# Minibinder variants against a Knr4/Smi1-like domain

The target was a Knr4/Smi1-like domain-containing protein, and the sequence used may be one domain of it. The binder was a 74-residue minibinder. Everything below, structures and outcomes alike, came from a structure prediction model rather than from measurement, and real binding may differ.

Target sequence: MNVEDFKQLLDERKRSHPIWFELPSDRLASQTQILEAQQALGLQLPADYTWFLKECGGGYFALAMLYSLDSSSDFHLVQINRAHPAITGRHLLFSENGCGDFYGFRIENRHCLAPVEFFDHSCGQWQTSRYNGLLSFLAEVALSN

Starting binder sequence: SIKHSQIILERYIKLINLAYERYGKNEEMASLYKEFVEEYEAMKGKSIYDKVPFANQMLKKLSPVEAEEVAANQ

## Starting design

The starting design met the target mainly through helix 1 and helix 3. At the beginning of helix 1, binder Lys3 formed a salt bridge with target Asp74. His4 hydrogen-bonded to the backbone of Asp74 and lay against Asp74, Phe75 and Ile80. Ile7 and Ile8 covered Phe75, with Ile8 also reaching Met65 and Glu96.

Further along helix 1, Arg11 sat by target Tyr60 and hydrogen-bonded to the backbone of Trp20. Leu15 rested between Ile19 and Leu23, while Arg22 paired with Glu22. On helix 3, Tyr49, Val52 and Pro53 lined the target loop around Cys99, and Lys60 and Ser63 reached Leu63, Asn145 and Trp20. This design was the first template.

## 1. L15M

The mutation replaced Leu15, in the middle of helix 1, with Met. Leu15 had touched target Ile19 and Leu23.

The variant was more likely to bind, by the model, and became the new template. Met15 lay against Trp20 and Leu23. Nearby, Arg11 now hydrogen-bonded to the backbones of Leu23 and Pro24, and the backbone of Ser63 bonded to His17, although the Arg22–Glu22 salt bridge was lost. Met is nonpolar like Leu but more flexible, which may have helped it fit beside the Trp20 ring.

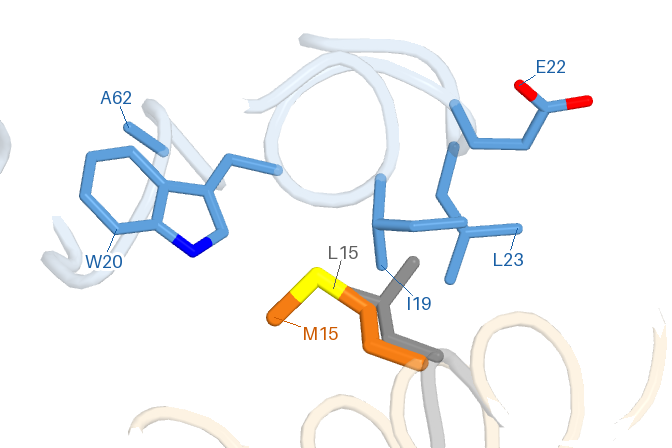
Close-up of L15M with target residues Ile19, Trp20, Glu22, Leu23 and Ala62; the old side chain is gray, the new one orange and the target's residues blue. The close-ups each come from a single predicted structure, whose polar contacts are dashed; the discussion ignores those that don't recur across predictions.

## 2. Y49K

Tyr49, on helix 3, contacted target Cys99, Gly100 and His121. This mutation exchanged its aromatic ring for the charged chain of Lys.

Predicted binding was essentially unchanged, so the template stayed. Lys49 kept only the contact with Cys99, while Ile8 picked up one with Gly98. The ring's wider contacts apparently contributed little to the prediction.

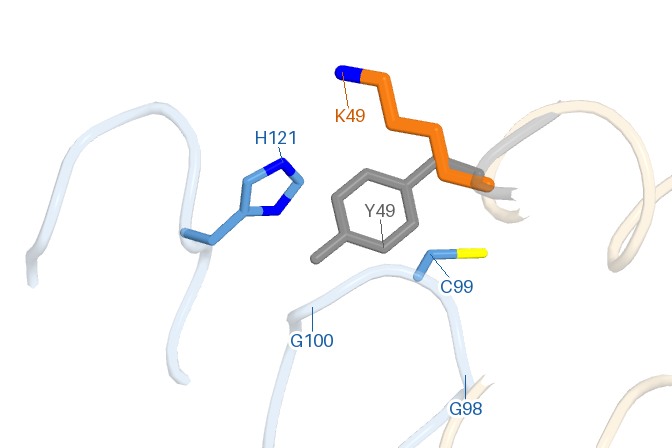
Close-up of Y49K with target residues Gly98, Cys99, Gly100 and His121.

## 3. E66R

Glu66 sat near the end of helix 3, against target Pro18, with its backbone hydrogen-bonded to the backbone of Ser16. The mutation to Arg reversed its charge.

The variant came out behind in the prediction, and the template was kept. Arg66 held no steady contact with the target, and the Ser63 backbone bond to His17 disappeared too. The Arg22–Glu22 salt bridge returned without making up the difference. Target Arg15 lies next to Ser16, so a likely reason is that a second positive charge was unwelcome there.

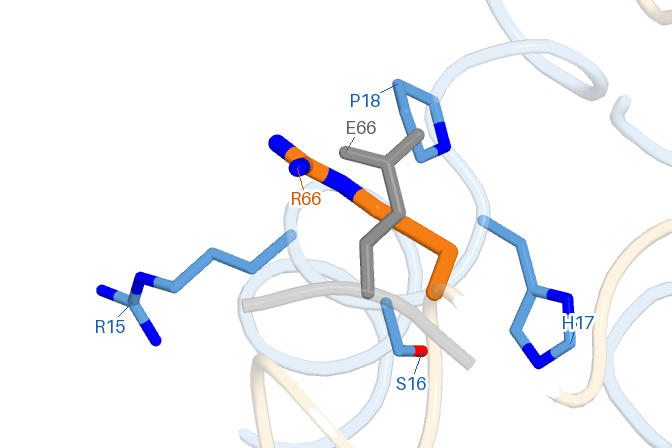
Close-up of E66R with target residues Arg15, Ser16, His17 and Pro18.

## 4. Y49H

This mutation returned to position 49, where the template's Tyr touched Cys99, Gly100 and His121. His is smaller and more polar, but still aromatic.

The model saw no real difference in binding, and the template did not change. His49 stayed on Cys99 and hydrogen-bonded to its backbone, but no longer reached Gly100 or His121. The new polar contact may simply have offset the lost ones.

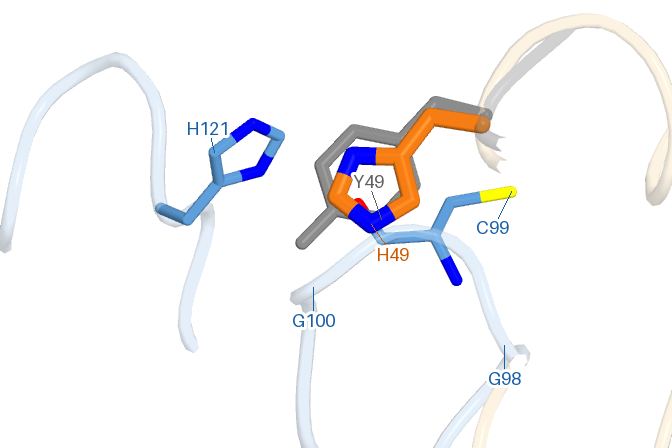
Close-up of Y49H with target residues Gly98, Cys99, Gly100 and His121.

## 5. K14W

Lys14, on helix 1, lay against target Leu23. The mutation put a large aromatic side chain in its place.

The variant was less likely to bind, by the model, and was not carried forward. Trp14 touched both Glu22 and Leu23, so the local contact actually grew. Elsewhere, His4 lost its contacts with Asp74 and Ile80, and the Ile7 backbone lost its hydrogen bond to Tyr60. One plausible reason is the loss of a positive charge close to acidic Glu22.

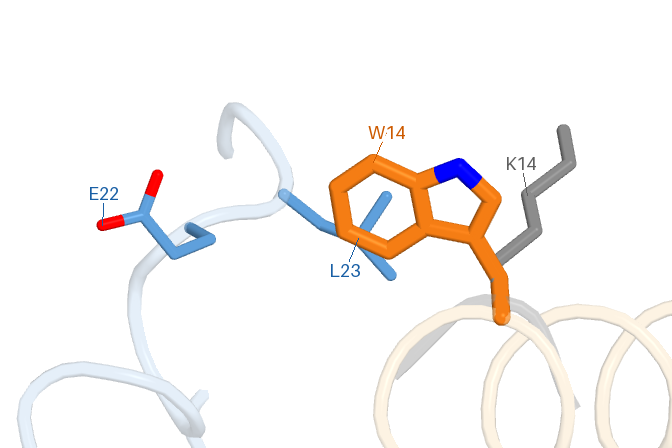
Close-up of K14W with target residues Glu22 and Leu23.

## 6. H4F and K14Y

Two mutations came together on helix 1. His4 had hydrogen-bonded to the backbone of Asp74 while lying against Asp74, Phe75 and Ile80; Lys14 had rested on Leu23.

The pair was expected to reduce affinity by a large margin, so the template stayed. Phe4 kept all three neighbors but could not replace the hydrogen bond, and Tyr14 remained on Leu23. Arg11 also lost its bonds to the backbones of Leu23 and Pro24. Losing polar groups at both positions may have hurt, but this variant cannot divide the blame.

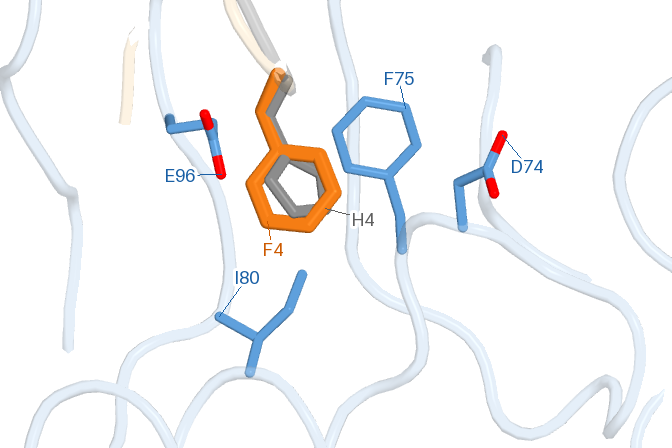
Close-up of H4F with target residues Asp74, Phe75, Ile80 and Glu96.

## 7. H4Q

Here His4 was changed alone, to Gln. The template's His bonded to the Asp74 backbone and touched Asp74, Phe75 and Ile80.

Predicted binding held level, and the template remained in place. Gln4 preserved the hydrogen bond to the Asp74 backbone and lay against Phe75, Ile80 and Glu96. Gln is polar and uncharged, so it could plausibly stand in for His in this role.

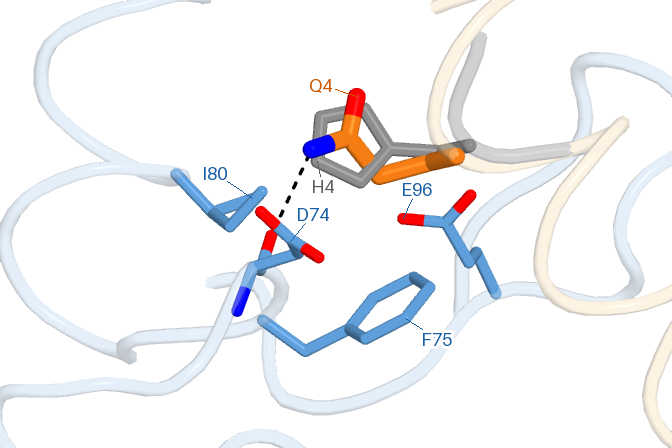
Close-up of H4Q with target residues Asp74, Phe75, Ile80 and Glu96.

## 8. Y12L and K60R

One mutation removed Tyr12 of helix 1, whose side chain hydrogen-bonded to the backbone of target Leu63. The other replaced Lys60 of helix 3, which lay against Leu63 and Asn145, with Arg.

The variant was about as likely to bind as the template, by the model, and was not adopted. Leu12 had no steady contact. Arg60 kept both neighbors and added hydrogen bonds to Ser144 and Asn145. A nonpolar Leu could not replace the bond made by Tyr, and the gains at position 60 may have balanced that loss, though the two effects were not separated.

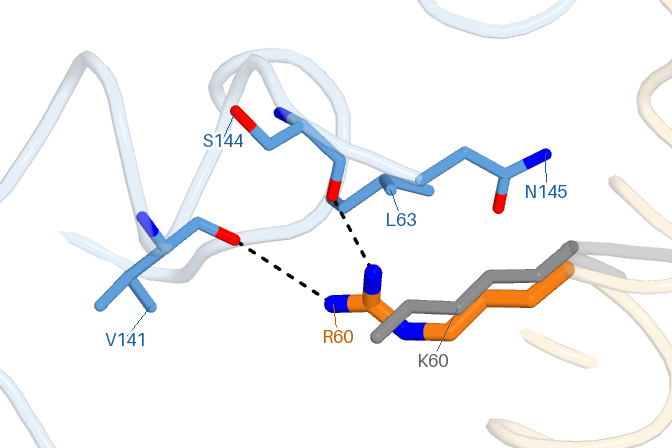
Close-up of K60R with target residues Leu63, Val141, Ser144 and Asn145.

## 9. A19L and Y49F

Ala19, on helix 1, only grazed target Ile19, and its mutation to Leu offered more nonpolar surface. The second mutation took the hydroxyl from Tyr49, which contacted Cys99, Gly100 and His121.

The prediction barely moved, leaving the template as it was. Leu19 made firmer contact with Ile19, and Phe49 stayed on Cys99 alone. Arg22 regained its salt bridge with Glu22, but Tyr12 lost its bond to the Leu63 backbone. With gains and losses mixed, neither mutation could be judged separately.

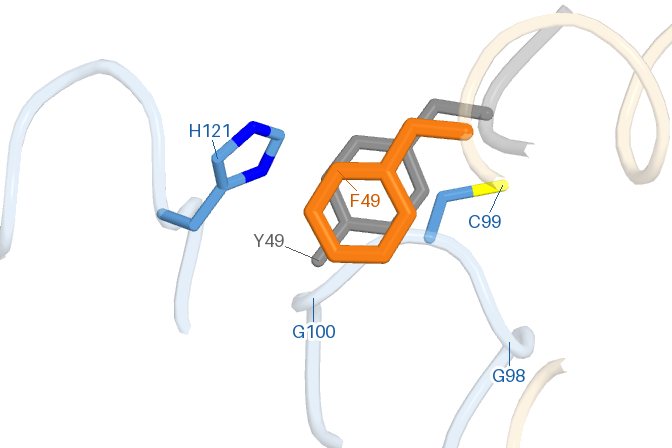
Close-up of Y49F with target residues Gly98, Cys99, Gly100 and His121.

## 10. R11N and Y23F

In the template, Arg11 lay against Leu23 and Tyr60 and hydrogen-bonded to the backbones of Leu23 and Pro24. Tyr23, later in helix 1, touched Ile19. The mutations shortened the first to Asn and removed the hydroxyl of the second.

Predicted binding was weaker, and the template was retained. Asn11 still touched Leu23 and Tyr60 and bonded to Tyr60, but both backbone bonds were gone. Phe23 stayed on Ile19. The shorter, uncharged Asn may have been a poor substitute for Arg, but Y23F could also have contributed.

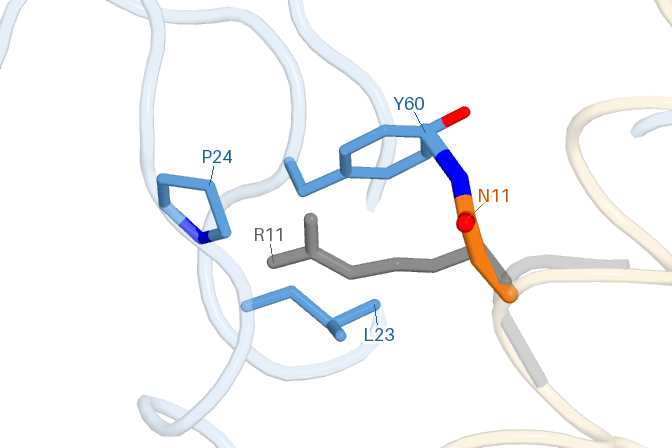
Close-up of R11N with target residues Leu23, Pro24 and Tyr60.

## 11. I7L and Y23S

Ile7 lay against Asp74 and Phe75, and its backbone bonded to Tyr60. Its mutation to Leu kept the side chain nonpolar and the same size. Tyr23, resting on Ile19, became the much smaller Ser.

The model rated this variant level with the template, which stayed. Leu7 reproduced every contact of Ile7, as expected for such similar side chains. Ser23 had no steady contact, yet the Arg22–Glu22 salt bridge formed again and Leu18 reached Ile19.

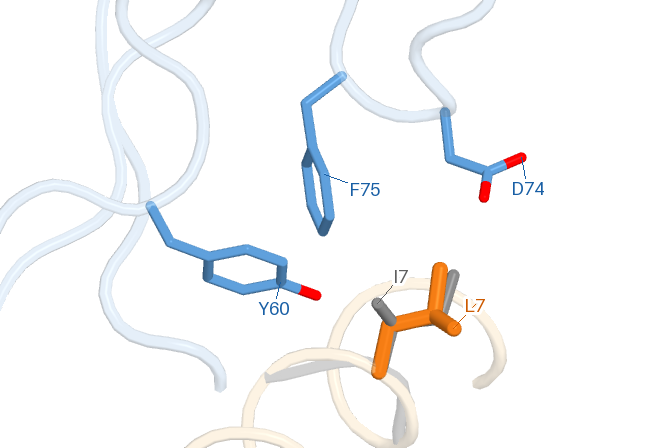
Close-up of I7L with target residues Tyr60, Asp74 and Phe75.

## 12. Y23F

This mutation tested Phe at position 23 alone. The template's Tyr23 touched Ile19.

The variant fell behind in the prediction and was set aside. Phe23 kept the contact with Ile19, and Arg22 again paired with Glu22. However, Ser63 and Glu66 on helix 3 lost their backbone bonds to His17 and Ser16, and Glu66 left Pro18. The contacts at position 23 do not explain why this happened.

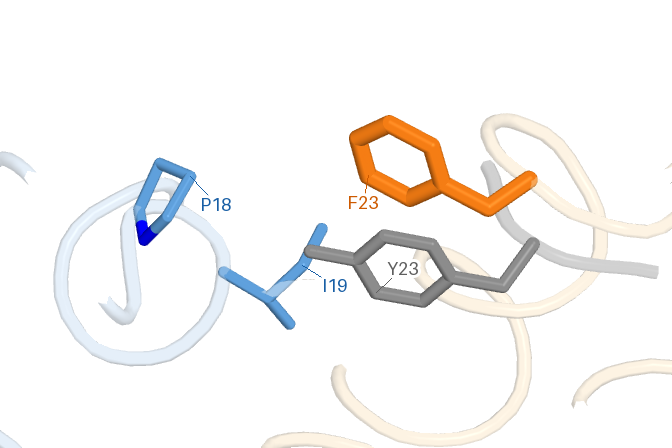
Close-up of Y23F with target residues Pro18 and Ile19.

## 13. R11A and A19Y

Arg11 was cut back to Ala, removing the side chain that bonded to the Leu23 and Pro24 backbones and touched Leu23 and Tyr60. At the same time, Ala19, which only brushed Ile19, became Tyr.

The variant was much less likely to bind, by the model, and the template stood. The binder settled in a different pose, where Ala11 touched only Tyr60 and Tyr19 had no steady contact. Ala has no polar side chain to replace Arg's hydrogen bonds, a likely weakness, although the changed pose makes residue-by-residue comparison uncertain.

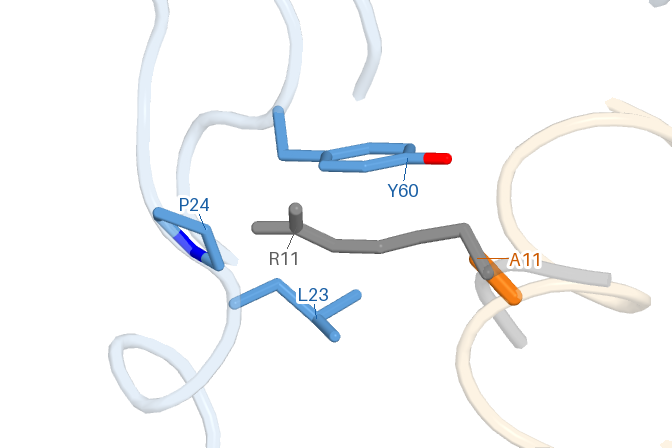
Close-up of R11A with target residues Leu23, Pro24 and Tyr60.

## 14. R11K and A19Y

Here the Ala19 to Tyr mutation was joined by Lys at position 11. As before, the template's Arg11 bonded to the Leu23 and Pro24 backbones and touched Leu23 and Tyr60, while Ala19 made only marginal contact with Ile19.

This variant came out ahead in the prediction and became the new template, now carrying L15M, R11K and A19Y. Lys11 touched Leu23, Tyr60 and Met65 and hydrogen-bonded to the backbones of Ala62 and Ala64. Tyr19 lay against Ile19 and bonded to Trp20. Since the previous variant also had Tyr19, the contrast between them points to Lys over Ala at position 11, probably because Lys is long and polar. How much Tyr19 added remains open.

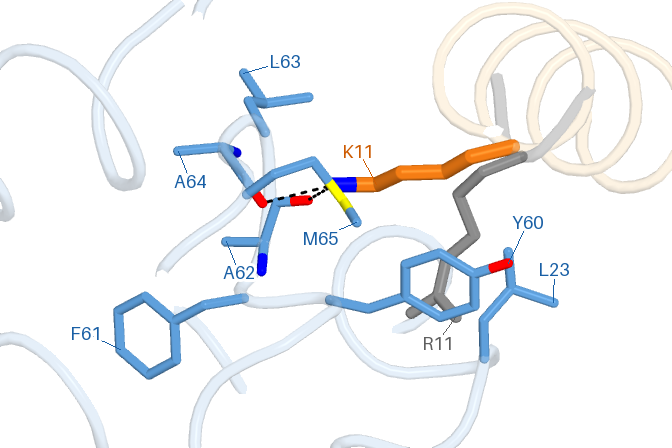
Close-up of R11K with target residues Leu23, Tyr60, Phe61, Ala62, Leu63, Ala64 and Met65.

## 15. Y49F

Y49F was now made alone on the new template, where Tyr49 touched only Cys99.

Predicted affinity was practically the same, so the template did not change. Phe49 kept the Cys99 contact. The hydroxyl of Tyr seemed dispensable here, in line with the absence of any hydrogen bond from it to the target.

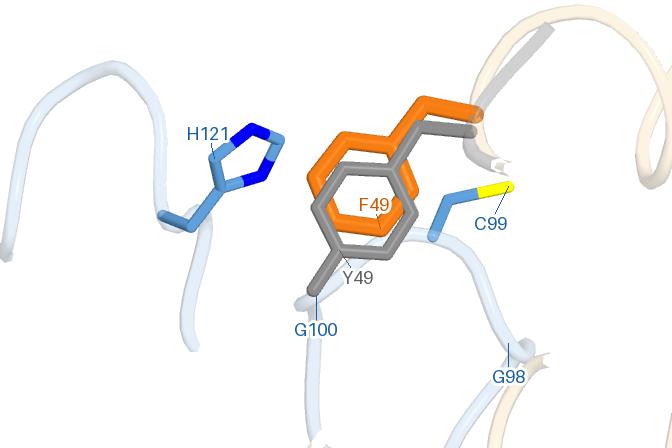
Close-up of Y49F with target residues Gly98, Cys99, Gly100 and His121.

## 16. K14E

The mutation reversed the charge of Lys14, which lay against Leu23 in the template.

It was expected to reduce affinity, and the template was kept. Glu14 still touched Leu23, and Tyr12 and Ser63 gained hydrogen bonds to the Leu63 backbone and to Trp20. Lys11, however, lost Met65. A negative charge near target Glu22 is a plausible reason for the weaker prediction.

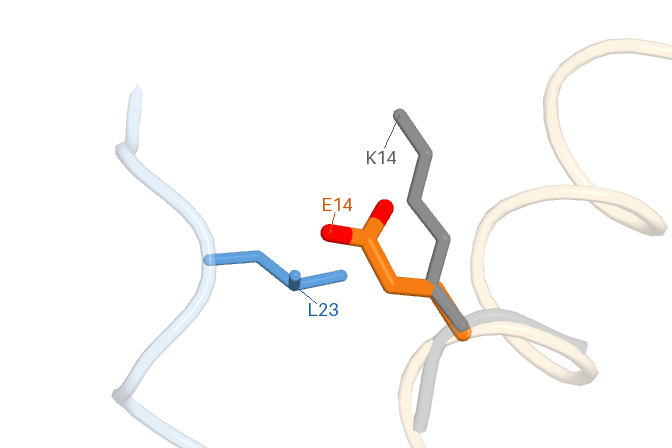
Close-up of K14E with target residue Leu23.

## Final design

The best design overall was the variant with L15M, R11K and A19Y. Predicted binding was far stronger than for the starting design, and the model was confident in the interface.

Final binder sequence: SIKHSQIILEKYIKMINLYYERYGKNEEMASLYKEFVEEYEAMKGKSIYDKVPFANQMLKKLSPVEAEEVAANQ

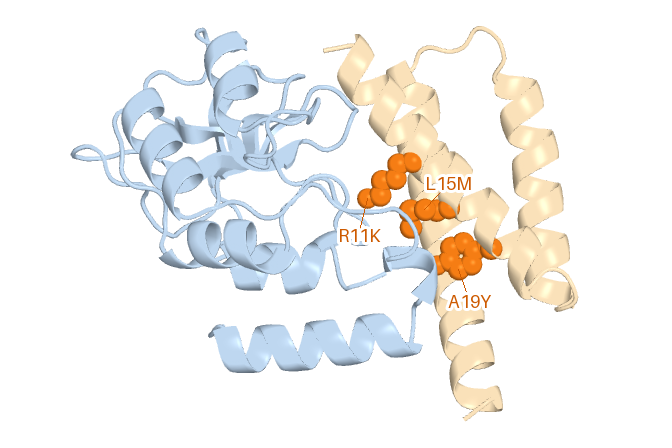
The whole final complex, with the target in pale blue, the binder in pale orange and the side chains that differ from the start as orange spheres.

## What this target wanted from a binder

The predictions favored a helix 1 that combined nonpolar and polar side chains. Ile7 and Ile8 covered target Phe75, and Leu was tolerated at position 7. Met15 suited the nonpolar patch of Ile19 and Trp20, and was the one gain traced to a single mutation.

Position 11 favored a long, polar, positively charged side chain that could reach backbone groups. Lys did best, in company with Tyr19; Ala and Asn did worse, also in company. Position 14 favored Lys: Trp and Glu each weakened the prediction, and Tyr did so alongside H4F. Position 4 favored a side chain able to bond to the Asp74 backbone, as His and Gln did.

On helix 3, Glu66 was worth keeping near Ser16 and Pro18, where Arg was unfavorable. Position 49 was permissive, accepting Tyr, Lys, His or Phe beside Cys99. At position 23, Phe was best avoided, while Ser was tolerated together with I7L, for reasons the contacts leave unclear.

The predictions therefore advised against negative charge near Glu22, added positive charge near Arg15, and the loss of polar reach at positions 4 and 11. They also showed that more contact at one residue, as with Trp14, did not guarantee stronger predicted binding.